The binder, an antibody Fv, covers one face of a helix in an AP2 domain-containing protein from Xanthomonas, along with the proline-bearing loop that follows and the edge of a second loop. All structures and effects described here are computed, with each outcome drawn from a comparison of predicted interfaces and none from measurement.

Target sequence: MSDHNISKLESACVVVVRRGGVTRTKQFSYARFGGQRAALREARAWRDSMLDALPPAKRWSGPRPRPLANKRSNQPVGVSEFVGGDGRLRYSVNWVDAEGVSRVKTFSAGDAKSASPEIVRKAERTARRFRRAYEQARKAGTEFDPTQFNDWR

Starting design: VH: EVQLVQSGAEVKKPGESLKISCKGSGYTSDPYLLGWVRQMPGKGLEWMGMIIPVYNVIRYSPSFQGQVTISADKSITTAYLQWSSLKASDTAMYYCARMPTRMIKGKGGPWGQGTLVTVSS VL: DIVMTQTPLSSPVTLGQPASISCRSSQSLDYYDGNSYLSWLQQRPGQPPRLLIYKASTRASGVPDRFSGSGAGTDFTLKISRVEAEDVGVYYCMQDRDGPYTFGGGTKVEIK

Modelled complex:
């Protein structure tokens, strides 16, 4: 939970909080804040303030019927495998955010013709882990944190 | 410890503007949630809205949206509640309070001493 | 909005005897961190409110141990083990799970 809603990038961390039709985002440069640890401390403080100030997360009321499209893949309900127009192999996960808005999280394995089997397997496993964690949060009536899967590679 | 000191009582006429203040002491840098609460004569407590002064993040109760303005001057650790045009029905005691929170680290309490606003012709 | 309902409206109590105040919320005040975000306030006659209890059961600094809070989900209780003259006043529950916060209607504790 310490880095919930926080993405760590090469030179900064970025906070994104969405609630009540409102998105709040802020970048915390490692150089400006005197290093990664200090920047993360400031990012967590800002995130916590946004989470306390914004409307509550919408509670998802339980499991939904399976979409018919999922019957045509080797993937579990809510996970799709496809190759895009750019030739990249992707694993996509449908989920509903804290506002009740339908979202798609994508894990790209890279060029479908040349991607390493290890990266493909890892992308697929991560998408499945994302979906399971989302379903567990829905069942428990708790808030789901999609950012815990940002550093999957 | 943190203290909240509010501005003094006000006697006003309908249609006049008013800005009351809530000054914090004992801290300056950590985020905190400051709430404004109305208590009409002989009645219970009503949440008007909140501000996180260090980030100027403001949220109003639906009943008070558009009726008042919440603001802060973080350089002097002071929050404000203001009306552009007072009504007799605004006669009440107004409190500011540092609130308990889920995410922000920090203690709930204190409450300010209150500012009595009387609006009469 | 989360609606907060307090009972009783008035609690006349003999000095030294216990008092119990109930608060119900229209939605669960539980959060995924394992806490329930319900606070209790005391307002003595002519004074501002004072925080007694937060997170359902944690006493605020300087609050005597005769005050205790309990409950989770939608049902909460404030107990005063031995009522003293200084405990006269109105007690409010407040949900602080999510802003904007909302209050119960209040319970007047008085000595009979």
């Amino acid at each position: 939970m310490s880095d919930h809603n926080i993405s760590k990038l090469e030179s900064a961390c970025v906070v994104v909080v969405r609630r009540g039709g409102v998105t709040r985002t802020k970048q915390f440069s490692y150089a400006r804040f005197g290093g990664q640890r200090a920047a993360l401390r400031e990012a967590r403080a800002w995130r916590d303030s946004m989470l306390d100030a914004l409307p509550p997360a919408k509670r998802w009321s339980g499991p939904r019927p399976r979409p018919l499209a999922n019957k045509r893949s080797n993937q579990p309900v809510g996970v799709s495998e496809f190759v895009g127009g750019d030739g990249r192999l992707r694993y996509s996960v449908n989920w509903v955010d804290a506002e009740g808005v339908s979202r798609v999280k994508t894990f790209s394995a890279g060029d479908a013709k040349s991607a390493s089997p290890e990266i493909v397997r890892k992308a697929e496993r991560t998408a499945r882990r994302f979906r399971r964690a989302y379903e567990q949060a829905r069942k428990a009536g708790t808030e789901f944190d999609p950012t815990q899967f940002n550093d999957w590679r | 410890e943190v203290q909240l000191v509010q501005s003094g009582a006000e006697v006003k006429k309908p249609g006049e503007s008013l800005k009351i203040s809530c000054k914090g002491s004992g801290y300056t840098s950590d985020p905190y949630l400051l709430g404004w609460v109305r208590q009409m004569p002989g009645k219970g407590l009503e949440w008007m809205g909140m501000i996180i002064p260090v980030y100027n993040v403001i949220r109003y109760s639906p009943s008070f949206q558009g009726q008042v303005t919440i603001s802060a001057d973080k350089s002097i650790t002071t929050a404000y509640l203001q009306w552009s045009s007072l009504k007799a029905s605004d006669t009440a005691m107004y409190y500011c309070a540092r609130m308990p929170t889920r995410m922000i680290k920090g203690k709930g309490g204190p409450w300010g001493q209150g500012t009595l606003v009387t609006v009469s012709s | 909005d989360i609606v907060m309902t307090q009972t009783p409206l008035s609690s006349p109590v003999t000095l030294g005897q216990p008092a119990s105040i109930s608060c119900r919320s229209s939605q669960s005040l539980d959060y995924y961190d394992g806490n329930s975000y319900l606070s209790w306030l005391q307002q003595r006659p002519g004074q501002p409110p004072r925080l007694l209890i937060y997170k359902a059961s944690t006493r605020a600094s300087g609050v005597p141990d005769r005050f205790s809070g309990s409950g989770a989900g939608t049902d909460f209780t404030l107990k005063i083990s031995r009522v003293e003259a200084e405990d006269v006043g109105v007690y409010y529950c407040m949900q602080d799970r999510d802003g904007p916060y909302t209050f119960g209607g209040g319970t007047k504790v008085e000595i009979k």

Binder residues carry the prefix H: (heavy chain) or L: (light chain) and are numbered sequentially along each chain; target residues have no prefix. At the start, CDR-H2 lies against the helix from Trp46 to Ala53, CDR-H3 gathers around Asp52, and the light chain reaches Pro56 and Glu143.

## Round 1

With H:P31S and H:Y55W, the complex is predicted to be far looser than with the starting design, which remains the working design. H:Pro31 grazes Ala45 and Ser49, while H:Tyr55 rests against Trp46, Ser49 and Met50. The variant cannot be placed reliably. A bulkier ring may crowd the helix, or losing proline may loosen CDR-H1.

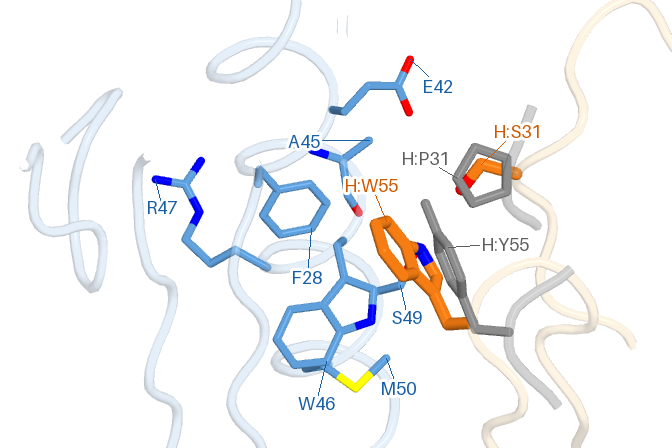
H:Y55W and H:P31S are laid onto the earlier pose near Ala45, Trp46 and Ser49, with old side chains gray, new ones orange and target residues blue. These views use one predicted model apiece and draw its polar contacts as dashes; the text goes by what most predictions agree on, which may be fewer bonds.

## Round 2

As far as predicted binding goes, H:Y55F, L:R97Y and L:G99I together are highly beneficial, and all three enter the working design. The pose shifts: H:Phe55 keeps Trp46 and Ser49 but trades Met50 for Glu42 and Ala45. L:Arg97 has no steady partner, whereas L:Tyr97 meets Pro56, a favorable pairing of aromatic ring and proline. L:Ile99, like the glycine it replaces, only brushes the target.

L:Tyr31 and H:Arg102 also close on Pro56, and the arginine adds a hydrogen bond to the Leu54 backbone, while H:Met50 and H:Val57 leave Ala53. Enclosing the proline plausibly helps, but no single mutation can take the credit.

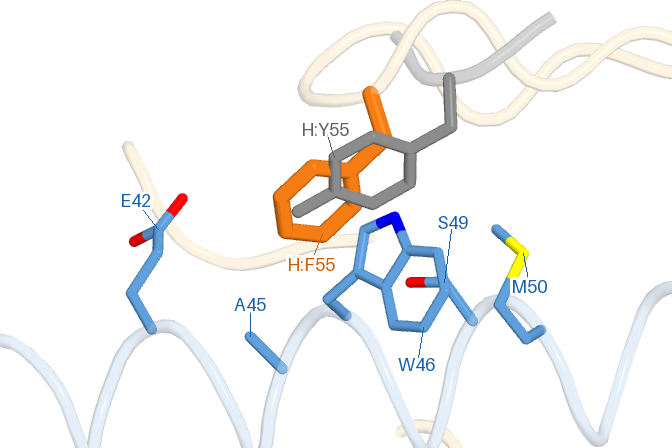
H:Y55F appears beside Glu42, Ala45, Trp46, Ser49 and Met50.

## Round 3

For binding to the target, H:F55Y with H:V57I is computed to be inconsequential, and the pair is set aside. Tyrosine gains a hydrogen bond to the Trp46 backbone but loses Glu42; isoleucine adds Ser49 to valine's contact with Met50. H:Arg59 settles against Ala53 but nears the like-charged Arg24, so gains and costs may cancel.

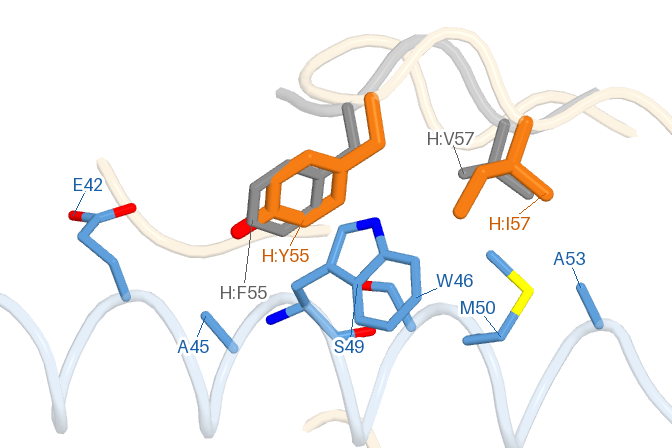
H:F55Y and H:V57I appear along the helix from Glu42 to Ala53.

## Round 4

The binder carrying H:M103K and L:Y32L falls far short of the working design in modelled binding. H:Met103 lies across Asp48, Leu51 and Asp52, and L:Tyr32 spans Ala57, Thr142 and Glu143, hydrogen-bonding to the last. No dependable pose emerges. Leucine cannot supply that bond, and lysine may be costly to bury even near acidic residues.

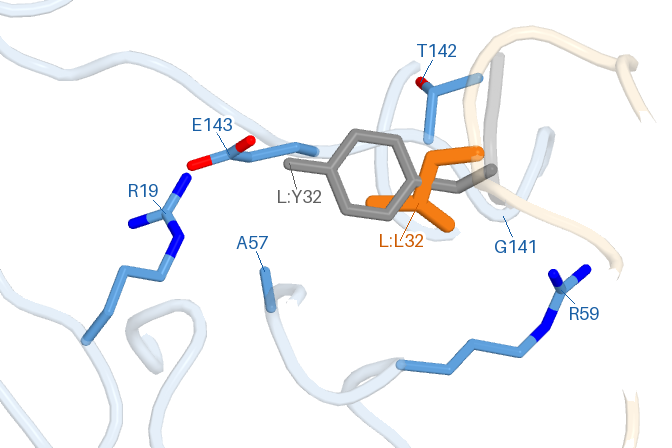
L:Y32L is laid onto the earlier pose near Ala57, Thr142 and Glu143.

## Round 5

The complex bearing H:R102Y and H:M103N is expected to be much looser than that of the working design. H:Arg102 donates hydrogen bonds to the backbones of Leu51 and Leu54, where the helix ends, and H:Met103 covers the adjacent surface. The variant's placement is uncertain. Arginine suits the exposed carbonyls of a helix end in a way tyrosine probably cannot, although the two mutations are not separated here.

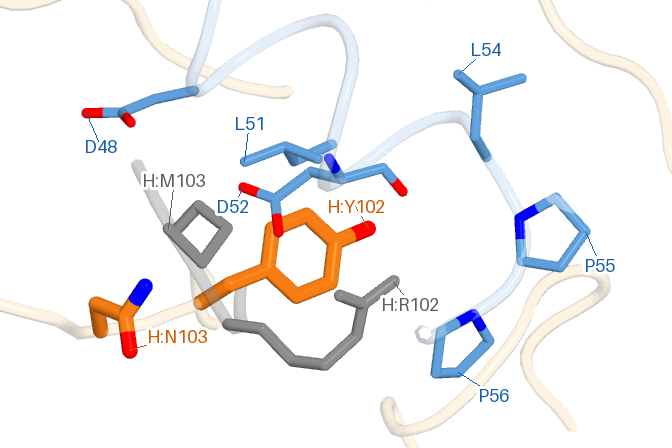
H:R102Y and H:M103N are overlaid on the earlier pose by Leu51, Asp52 and Leu54.

## Round 6

In terms of predicted binding, H:V57I with H:I104V is strongly detrimental. H:Val57 touches Met50; H:Ile104 fits against Asp48, Ser49 and Asp52, its backbone bonded to Asp52. The new contacts cannot be trusted. Because H:V57I appears tolerated in round 3, suspicion falls on H:Val104, one carbon short of isoleucine.

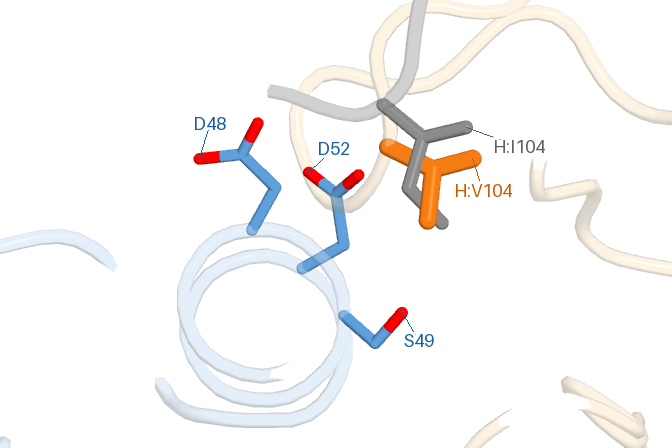
H:I104V is set on the earlier pose beside Asp48, Ser49 and Asp52.

## Round 7

For binding, H:I52L with L:D98T is predicted to be very harmful. Both positions keep their partners, Ser49 and Pro56 respectively, although one changes its branching and the other loses a charge. Elsewhere H:Phe55 leaves Glu42 and H:Arg59 approaches Arg24. Similar shifts accompany the neutral result of round 3, so the contacts do not explain this loss.

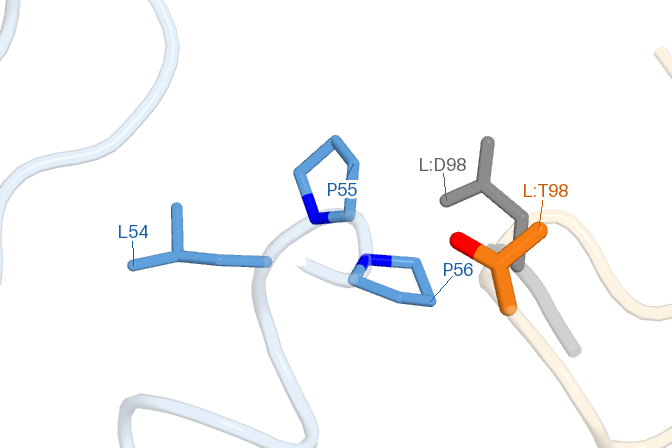
L:D98T appears next to Leu54, Pro55 and Pro56.

## Round 8

Carrying H:R102Y, L:Y32F and L:Y97L, the binder is expected to bind far less well than the working design. The mutations remove the arginine that bonds to the helix end, the hydroxyl available to Glu143 and a ring against Pro56. Without a credible pose, any could be responsible, though H:R102Y is shared with the large loss in round 5.

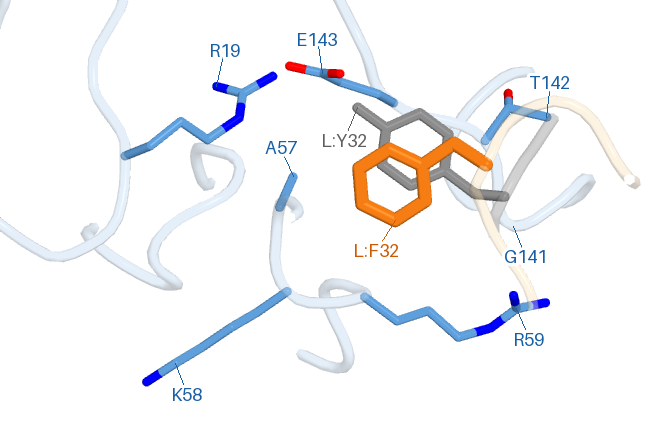
L:Y32F is overlaid on the earlier pose among Ala57, Arg59, Thr142 and Glu143.

## Round 9

With H:I52Y, H:R59K and H:M103R, the modelled complex is far looser. In the working design, H:Ile52 touches Ser49, H:Arg59 bonds to the Ala53 backbone, and H:Met103 lies on the helix. The variant finds no convincing position. Tyrosine and arginine may be too large for their sites, and lysine may not reach Ala53.

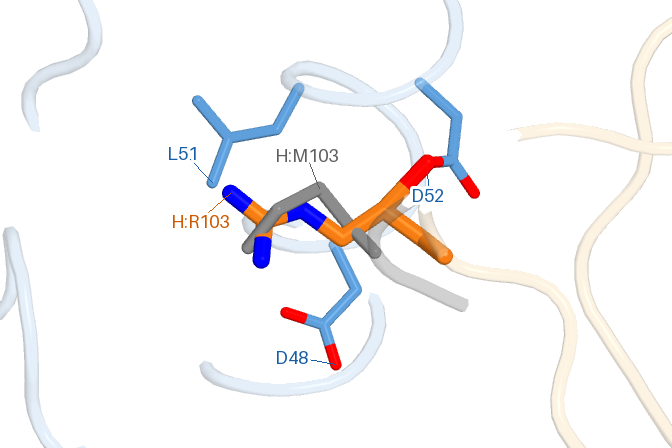
H:M103R appears with Asp48, Leu51 and Asp52.

## Round 10

As far as computed binding goes, H:I52N with H:I104R is severely detrimental. Both isoleucines lean on Ser49, and H:Ile104 also meets Asp48 and Asp52. The variant's pose is unresolved, but the result suggests that close nonpolar fit matters more here than offering the aspartates an opposite charge.

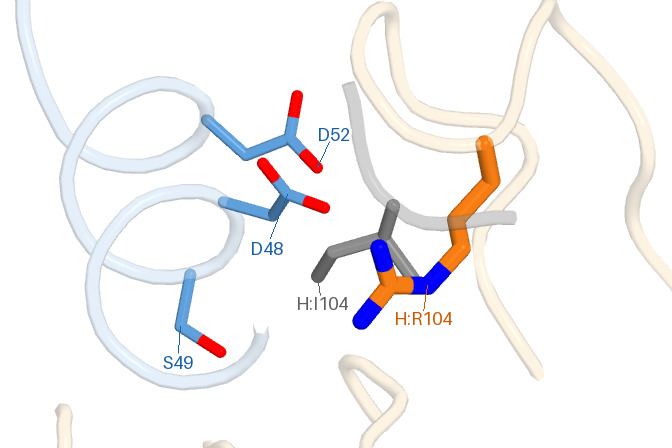
H:I104R appears with Asp48, Ser49 and Asp52.

## Round 11

For predicted binding, the combination of H:M103S, H:I104S and L:Y32G is very harmful. It shortens two side chains that cover the helix around Asp52 and deletes the ring between Ala57 and Glu143. No reliable pose remains. Lost packing is a likely cause, but it cannot be apportioned among the three.

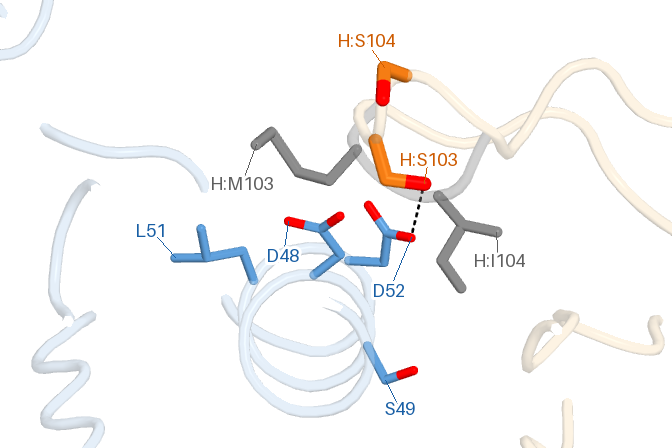
H:M103S and H:I104S appear beside Asp48, Ser49, Leu51 and Asp52.

## Round 12

The binder with H:F55Y, H:I104L and L:Y97I greatly underperforms the working design in predicted binding. The original residues contact the Trp46 region, the Asp52 region and Pro56 respectively; where their replacements sit is uncertain. Since H:F55Y seems tolerated in round 3, the altered branching at H:104 or the missing ring at L:97 is the likelier cause.

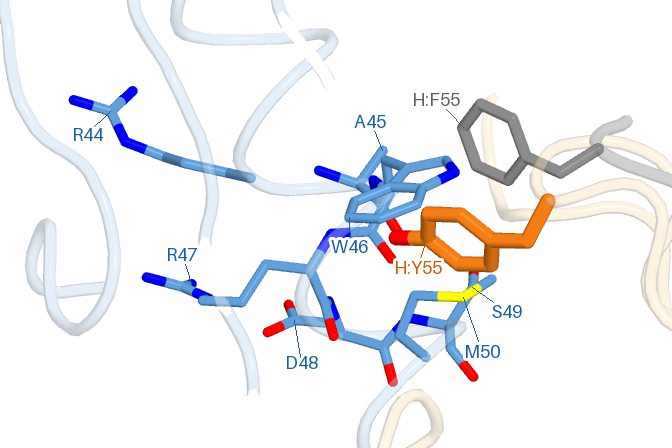
H:F55Y is laid onto the earlier pose near Ala45, Trp46 and Ser49.

## Round 13

The complex bearing H:V57I and H:M103S is predicted to be tighter, and both mutations join the working design. H:Ile57 keeps Met50 and adds Ser49. H:Ser103 retains methionine's contacts with Asp48 and Leu51 and its backbone bond to Asp52, while exchanging packing on that aspartate for a side-chain hydrogen bond.

A hydroxyl suits a carboxylate, which may explain the gain, though neither mutation is tested alone. The loss in round 11 now points toward H:I104S or L:Y32G.

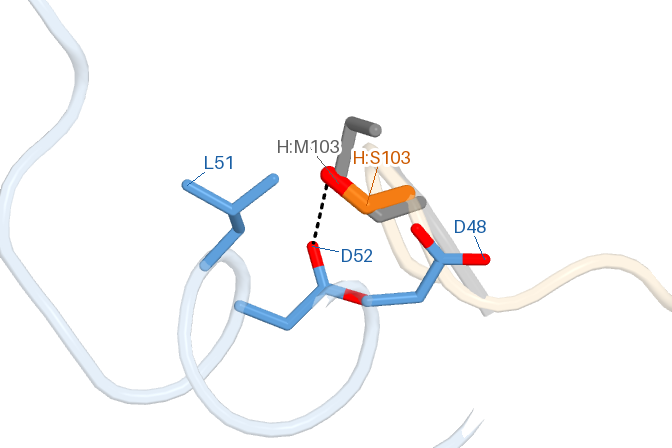
H:M103S appears beside Asp48, Leu51 and Asp52.

## Round 14

Where modelled binding is concerned, H:I52G with H:F55K is strongly detrimental. Glycine removes the side chain that meets Ser49, and lysine replaces the ring spread over Glu42, Ala45, Trp46 and Ser49. The variant cannot be positioned with confidence. Any attraction between lysine and Glu42 apparently fails to repay the lost packing.

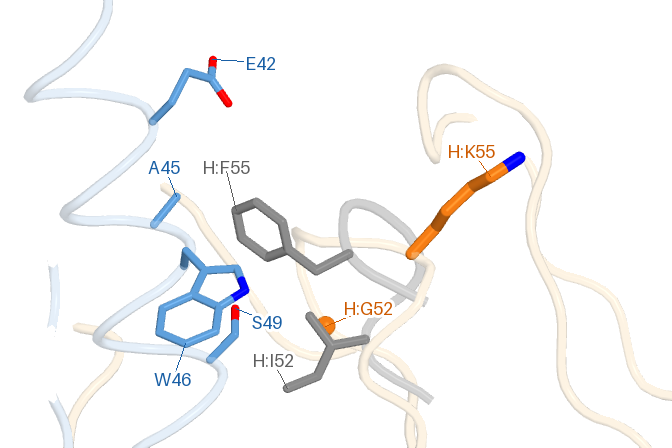
H:F55K and H:I52G appear near Glu42, Ala45, Trp46 and Ser49.

## Round 15

For binding, H:P31N with H:S103N is expected to make little difference, and the working design stands. H:Asn31 exchanges proline's packing on Ala45 for hydrogen bonds to the Ala45 backbone and to Ser49, which may only offset the cost of shedding water. H:Asn103 bonds to Asp52 much as serine does. Its apparent tolerance further implicates H:R102Y in round 5.

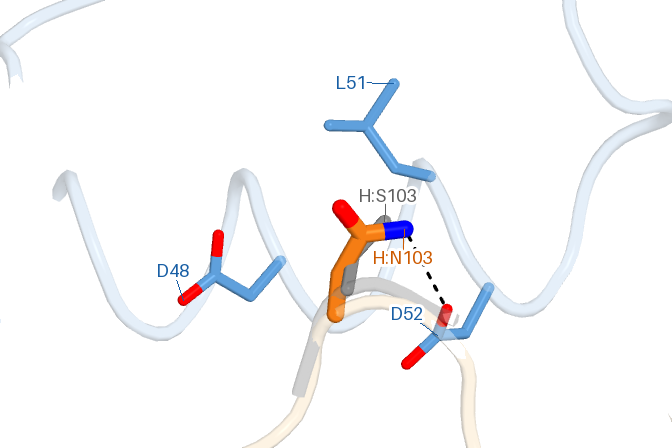
H:S103N appears with Asp48, Leu51 and Asp52.

## Round 16

The binder carrying H:V54K and L:Y31G outperforms the working design in predicted binding and replaces it. H:Val54 has no lasting contact, whereas H:Lys54 forms a salt bridge with Glu42, which H:Phe55 releases. L:Gly31 gives up tyrosine's contact with Pro56 and only skims the target's Arg59. Its neighbor L:Tyr32 swaps a hydrogen bond to Glu143 for one to the Lys58 backbone. The charge pair, the adjusted light-chain loop or both may account for the gain.

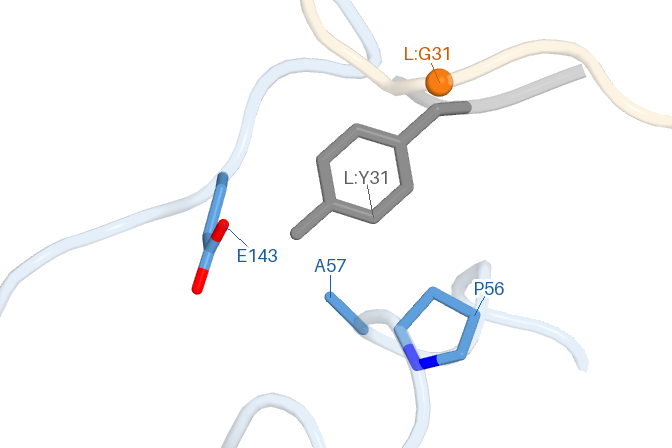
L:Y31G appears near Pro56, Ala57 and Glu143.

## The preferred design and its interface

The best design overall is that of round 16, predicted to bind far better than the start, with a confidently modelled interface. It carries H:V54K, H:Y55F, H:V57I, H:M103S, L:Y31G, L:R97Y and L:G99I.

Final design: VH: EVQLVQSGAEVKKPGESLKISCKGSGYTSDPYLLGWVRQMPGKGLEWMGMIIPKFNIIRYSPSFQGQVTISADKSITTAYLQWSSLKASDTAMYYCARMPTRSIKGKGGPWGQGTLVTVSS VL: DIVMTQTPLSSPVTLGQPASISCRSSQSLDGYDGNSYLSWLQQRPGQPPRLLIYKASTRASGVPDRFSGSGAGTDFTLKISRVEAEDVGVYYCMQDYDIPYTFGGGTKVEIK

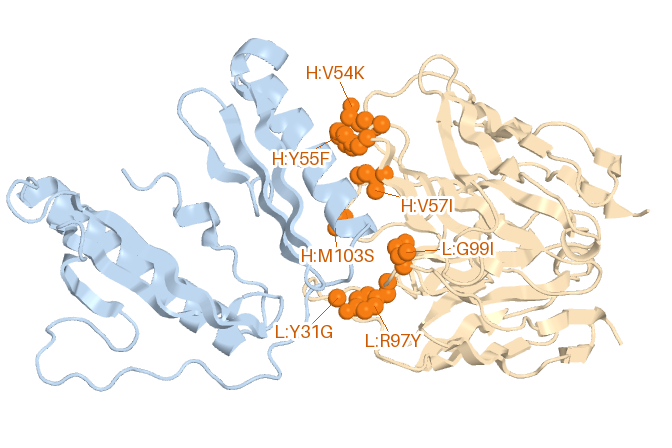
The whole final complex shows the target in pale blue and the binder in pale orange, with side chains that differ from the start as orange spheres.

The predictions favor an interface centered on Asp52, held by the backbone of H:102 to H:104. They favor arginine at H:102 for the carbonyls at the helix end, a small neutral hydrogen-bond donor such as serine or asparagine at H:103, and isoleucine at H:104. Along the helix, they favor isoleucine at H:52, isoleucine or valine at H:57, phenylalanine or tyrosine at H:55, and lysine at H:54 opposite Glu42. On the loops, they favor tyrosine at L:97 against Pro56, with L:Asp98 alongside, and tyrosine at L:32 bridging the Ala57 and Glu143 segments.

The cautions are inferences, because every mutation comes in company. All variants that replace H:Ile52, H:Arg102, H:Ile104, L:Tyr32 or L:Tyr97 are predicted to bind far worse, even with conservative substitutes. So are those with lysine or arginine at H:103, or tryptophan or lysine at H:55. Around Asp48 and Asp52, the predictions favor close fit and neutral hydrogen bonds over additional long, positively charged side chains.